Editing a minibinder against thioredoxin

The target is thioredoxin from an Alphaproteobacteria bacterium: MKVINDGEFAAEIQNSDVPVLVDFFAEWCSPCRQLTPVLEEVSNELGGKLKVVKMNIDDSPETPTNFGVRGIPTLIMFKNGEAVATHTGAMTKSKLTAWLNEQLD

The starting binder is: EEFFEEEFGLEGFSPERRRFLRRLRRRLERLAEEFGLTEEERFILVRKVMRIAVRIPFEEDMLMMHAKYRVKKLLRERARRQ

This is the structural model for those sequences.
Amino acid sequence: MKVINDGEFAAEIQNSDVPVLVDFFAEWCSPCRQLTPVLEEVSNELGGKLKVVKMNIDDSPETPTNFGVRGIPTLIMFKNGEAVATHTGAMTKSKLTAWLNEQLD
Amino acid sequence: EEFFEEEFGLEGFSPERRRFLRRLRRRLERLAEEFGLTEEERFILVRKVMRIAVRIPFEEDMLMMHAKYRVKKLLRERARRQ
């Protein structure tokens, strides 16, 4: 999964032909590290239906502030350049899959 | 102390937010003492956590998770140098 910074964010969201899921994380965040392999599994199962990128809030604090992130991990889904869903906290694979399917359908 | 508050811009926050940030700083200093950090290590810990605290309004529990991560990392680096 690609890690993007504050300068790359707008282009990654606007230039995508599919919805973009942004995972806000930090290296010091244990639940963030637990979420990463779960997110990889579900992303692979969805194939090309979803683009997943990560943002390290230590290196890129502007975007999480602009979108009201108050905890990590936080997942925000973007469709057509607009935030359409937010989830804060780690999730099991089954919960993540259900949440993503709700947003993609 | 006064230079610390000026560096992180505490005067620009509400009284409630200033109180929170001051309390957080004290808690970080106590954590450093509990684990026997050097003065240099304590300054690193406090500054790294406070830089995030003033930019993103995390709850105290999340900031303390960051702090504990930094303590562990600092102690590992110290052990490696010995």

All structures and binding outcomes here are computed predictions, with nothing measured in an experiment.

Round 1 makes the binder loop edits P57E and F58V. P57 rests against target R70, and F58 against target W28, I57, R70, G71 and I72. The takeaway is that predicted binding deteriorates, so the starting design remains the incumbent, the best so far. E57 forms a salt bridge with target R70, but V58 only grazes that residue. The charge pair probably cannot repay the lost hydrophobic packing.

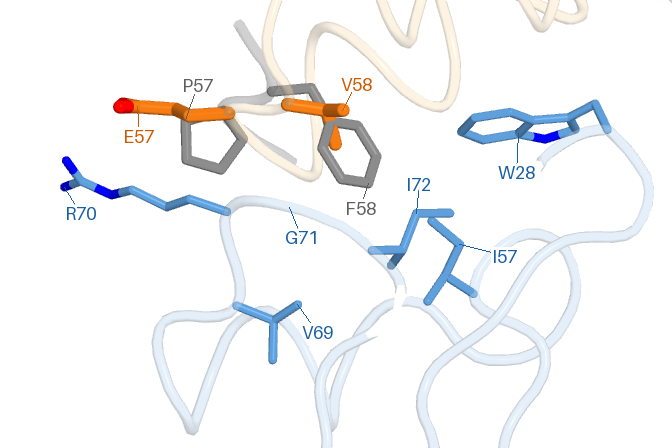
P57E and F58V near target W28, I57 and R70, with old side chains gray, new ones orange and target residues blue. The close-ups each come from a single predicted structure, whose polar contacts are dashed; the discussion ignores those that don't recur across predictions.

Round 2 tries M62L and H66I in binder helix 4, where both original residues touch target W28 and M62 also meets target I72. Applied to this binder, the pair is predicted to be highly detrimental. No reliable bound arrangement emerges, so contacts cannot explain the loss.

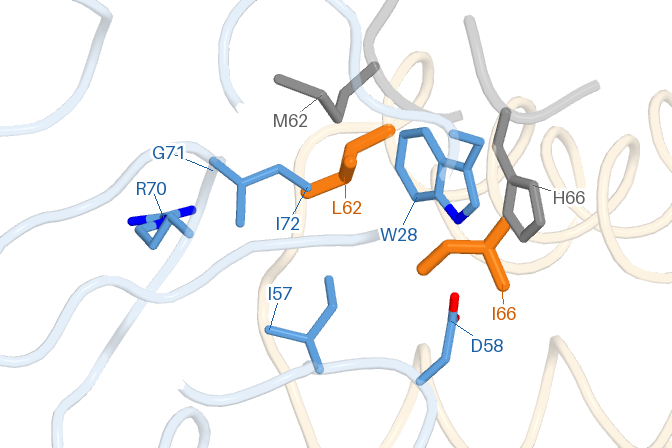
M62L and H66I near target W28 and I72.

Round 3 makes R51K and I52T in binder helix 3. R51 has no lasting contact, while I52 lies against target I57 and D58. The model reports greatly improved binding, and this becomes the incumbent. K51 stays uninvolved, but T52 hydrogen bonds to target D58. A hydroxyl plausibly suits that carboxylate better than a hydrocarbon does, though neither edit is tested alone.

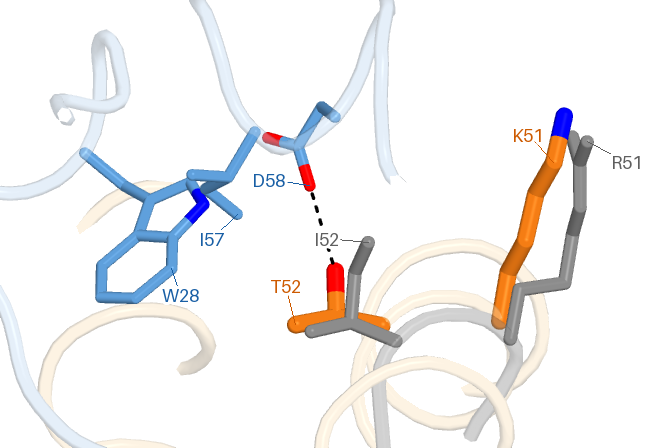
R51K and I52T near target I57 and D58.

Round 4 pairs G36R, in a binder loop without steady target contact, with M65T in helix 4, where methionine touches target W28, C29 and P31. The prediction places the pair below the incumbent. R36 finds no partner, and T65 only brushes target W28, suggesting that threonine is too short.

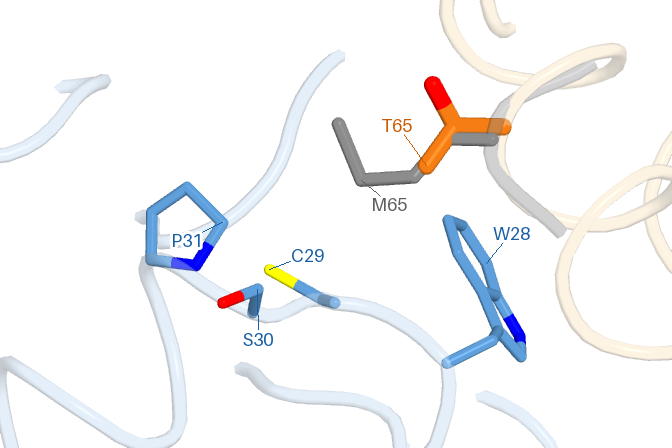
M65T near target W28, C29 and P31.

Round 5 combines R55E and F58Y. Binder R55, in helix 3, hydrogen bonds to the backbone of target D58, touches target P61 and makes a backbone hydrogen bond to target T65. Binder F58 spans the patch around target W28 and I72. This variant is likely to bind far less avidly than the incumbent. Its placement is uncertain, although glutamate could not replace arginine as a side-chain hydrogen bond donor.

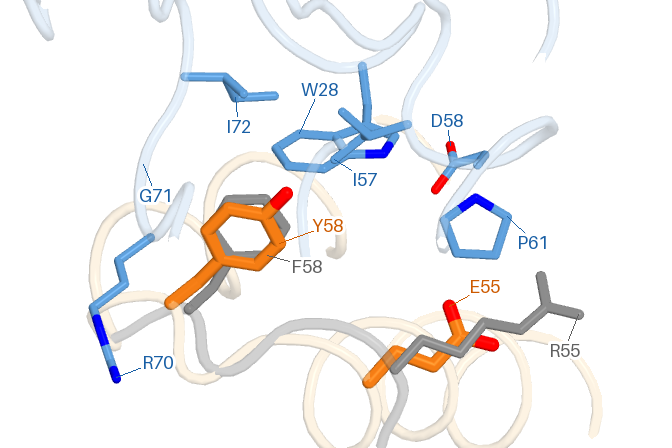
R55E and F58Y near target W28, D58 and P61.

Round 6 tries P57Q and H66M. In the incumbent, P57 skims target V69 and R70, while H66 both touches and hydrogen bonds to target W28. The upshot is that predicted binding deteriorates sharply. Binder Q57 and E59 gain backbone hydrogen bonds to target R70, and binder I56 shifts from target P64 to P61. However, M66 meets target W28 without a hydrogen bond, and binder T52 loses its bond to target D58. Those polar losses may outweigh the gains.

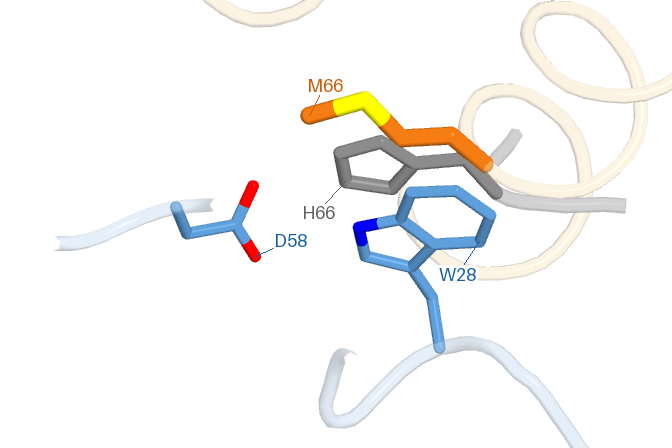
H66M near target W28 and D58.

Round 7 makes R55H and F58Y, replacing the arginine beside target D58, P61 and T65 and the phenylalanine on the target's W28 patch. Together they are predicted to be very harmful to binding. H55 keeps only target P61, Y58 loses target W28 and I72, and binder I56 leaves target I57. Histidine may lack the reach, and tyrosine's hydroxyl may fit poorly, but their effects cannot be separated.

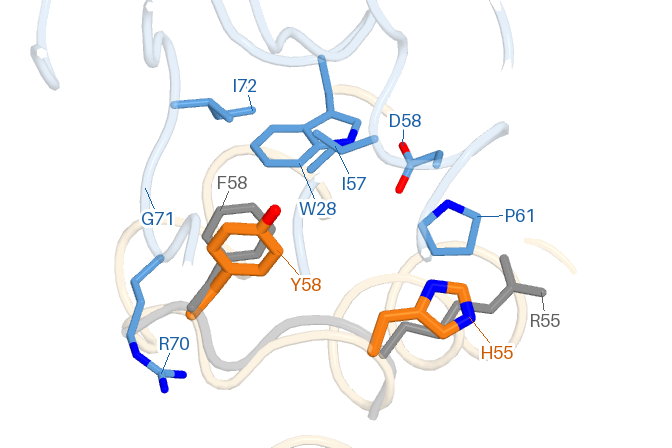
R55H and F58Y near target W28, D58, P61 and I72.

Round 8 introduces I56T in the binder loop and Y69M in helix 4. I56 contacts target I57 and P64, while Y69 lies against target E27 and W28. The model's output is severely impaired binding. Without a dependable bound structure, lost hydrophobic and aromatic packing is only a possible explanation.

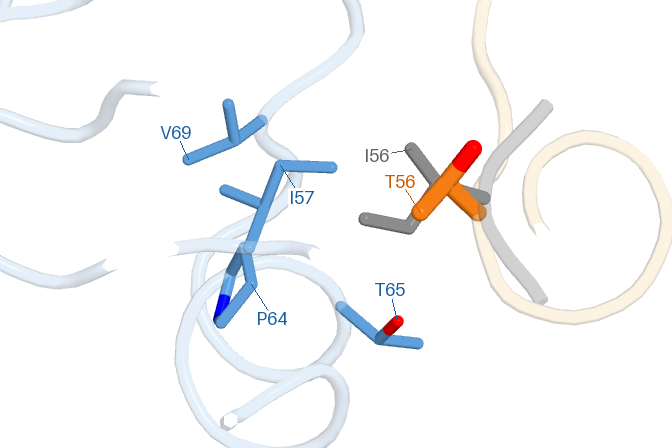
I56T near target I57 and P64.

Round 9 tests H66S and Y69V, replacing binder rings that touch target W28 and, for Y69, target E27. The calculation puts this variant far below the incumbent. It cannot be placed confidently, though smaller side chains might leave target W28 poorly covered.

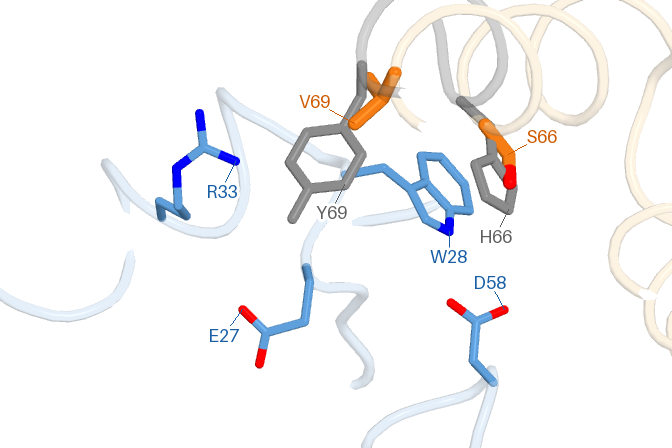
H66S and Y69V near target E27 and W28.

Round 10 joins E59S to M65T. Binder loop residue E59 grazes target R70, and M65 covers target W28, C29 and P31. The variant is expected to bind much more weakly than the incumbent. S59 has no stable contact, and T65 again scarcely reaches target W28. Both rounds containing M65T lose the same packing, which implicates it without isolating it.

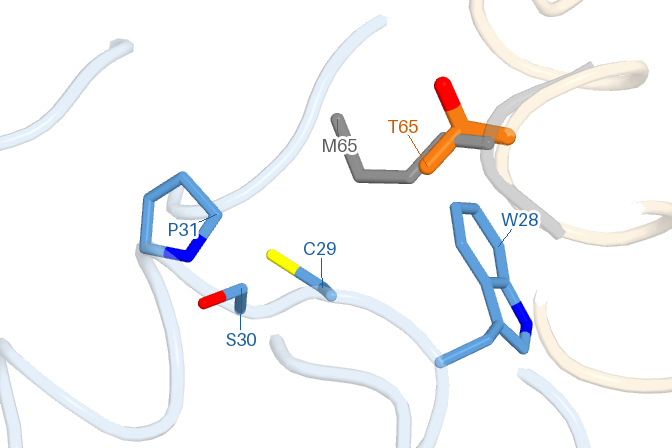
M65T near target W28, C29 and P31.

Round 11 makes F58W and E59Y, where F58 occupies the target's W28 patch and E59 brushes target R70. The takeaway is a large fall in predicted binding. Y59 lies against target R70 and pairs with its backbone, while W58 gains target V69 but loses target W28. Binder R55 also loses its bond to target T65, and binder I56 leaves target I57. The bulkier rings may displace the loop.

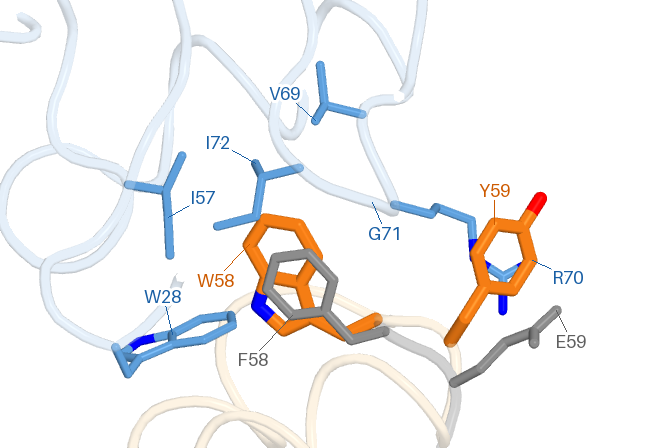
F58W and E59Y near target W28, V69 and R70.

Round 12 tries M62L and Y69G. Binder M62 touches target W28 and I72, and Y69 touches target E27 and W28. In this binder, the edits are predicted to be strongly detrimental. There are no trustworthy contacts to interpret, but glycine removes the ring and could destabilize helix 4.

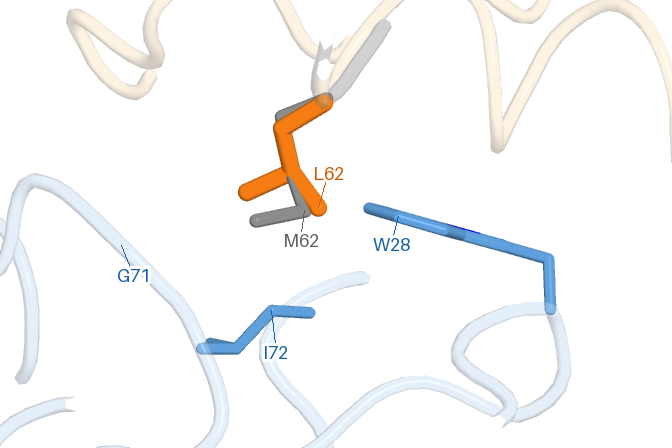
M62L near target W28, G71 and I72.

Round 13 pairs L10F, at a binder loop position without steady target contact, with F58L, where phenylalanine meets target W28, I57, R70, G71 and I72. The model returns improved binding, and both edits carry forward. F10 stays uninvolved, while L58 retains target W28, I57 and R70. Binder I56 moves from target P64 to P61, and binder P57 gains packing against target T65 and a backbone hydrogen bond to target R70. Leucine may let the loop settle while preserving hydrophobic contact, though L10F could contribute indirectly.

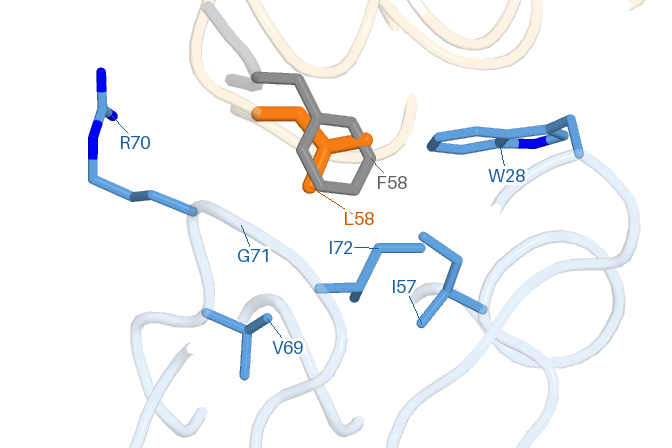
F58L near target W28, I57 and R70.

Round 14 makes I56V and E59R. Binder I56 now touches target I57 and P61, while E59 engages target R70 through packing, a salt bridge and a backbone-to-backbone hydrogen bond. The prediction ranks this variant above the incumbent, which it replaces. V56 keeps only target P61, and R59 keeps the packing and backbone bond without the salt bridge. These contacts do not explain the gain.

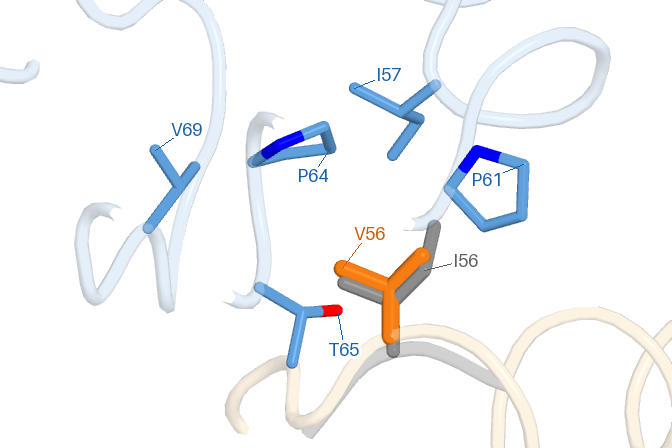
I56V near target I57 and P61.

Round 15 tests R55M and L58T. Binder R55 engages target D58, P61 and T65, and binder L58 touches target W28, I57 and R70. The variant is likely to bind far less tightly than the incumbent. M55 retains only target P61, and T58 merely skims target R70. Lost hydrogen bonds and lost hydrophobic packing probably both matter.

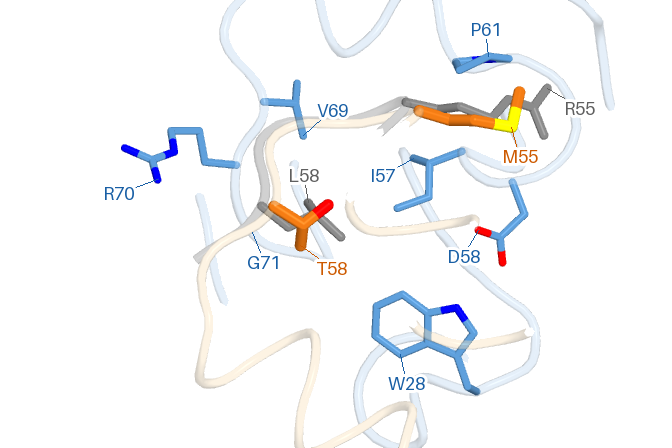
R55M and L58T near target W28, D58, P61 and R70.

Round 16 combines R55F and R59L, replacing the binder arginines that meet target D58, P61 and T65, and target R70, respectively. The upshot is that predicted binding deteriorates. L59 preserves the contacts with target R70, and F55 keeps those with target P61 and T65. The missing hydrogen bond to the backbone of target D58, which phenylalanine's ring cannot supply, is a plausible cause.

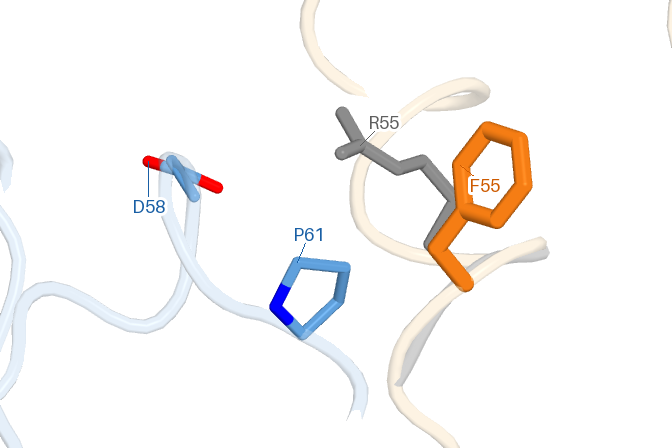
R55F near target D58 and P61.

The best design is the incumbent from round 14, carrying L10F, R51K, I52T, I56V, F58L and E59R. Its interface is confidently modelled, and it is predicted to bind far better than the start.

Its sequence is: EEFFEEEFGFEGFSPERRRFLRRLRRRLERLAEEFGLTEEERFILVRKVMKTAVRVPLREDMLMMHAKYRVKKLLRERARRQ

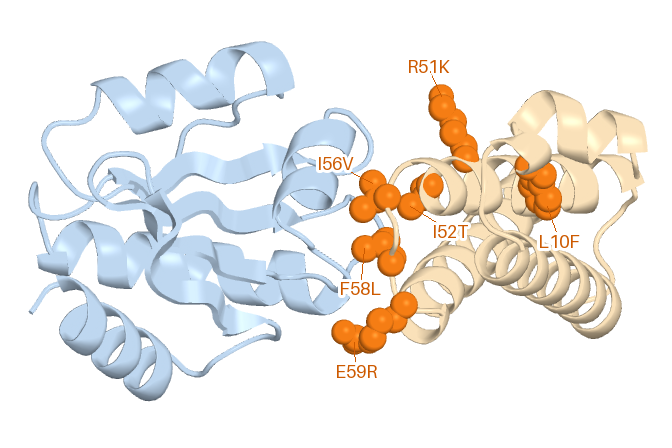
The final complex, with the target pale blue, the binder pale orange and side chains that differ from the start as orange spheres.

The predictions favor a binder that surrounds target W28 with hydrophobic and aromatic side chains, here L58, M62, M65, H66 and Y69. Binder H66 also hydrogen bonds to that tryptophan, while binder Y69 and K73 meet target E27 through a hydrogen bond and a salt bridge. Near target D58, they favor hydrogen bond donors: threonine at binder position 52 and arginine at 55. Along target R70, they favor backbone hydrogen bonds from binder positions 57 and 59, with a salt bridge apparently dispensable, and nearby a compact hydrophobic residue at binder position 56 covers target P61.

Because the edits come in pairs, preferences at single positions remain inferences. Binder position 58 seems to suit leucine or phenylalanine, which reach target W28 where valine, threonine, tyrosine and tryptophan do not appear to. The predictions also argue against replacing binder R55 or M62, shortening M65, or removing the rings of H66 and Y69.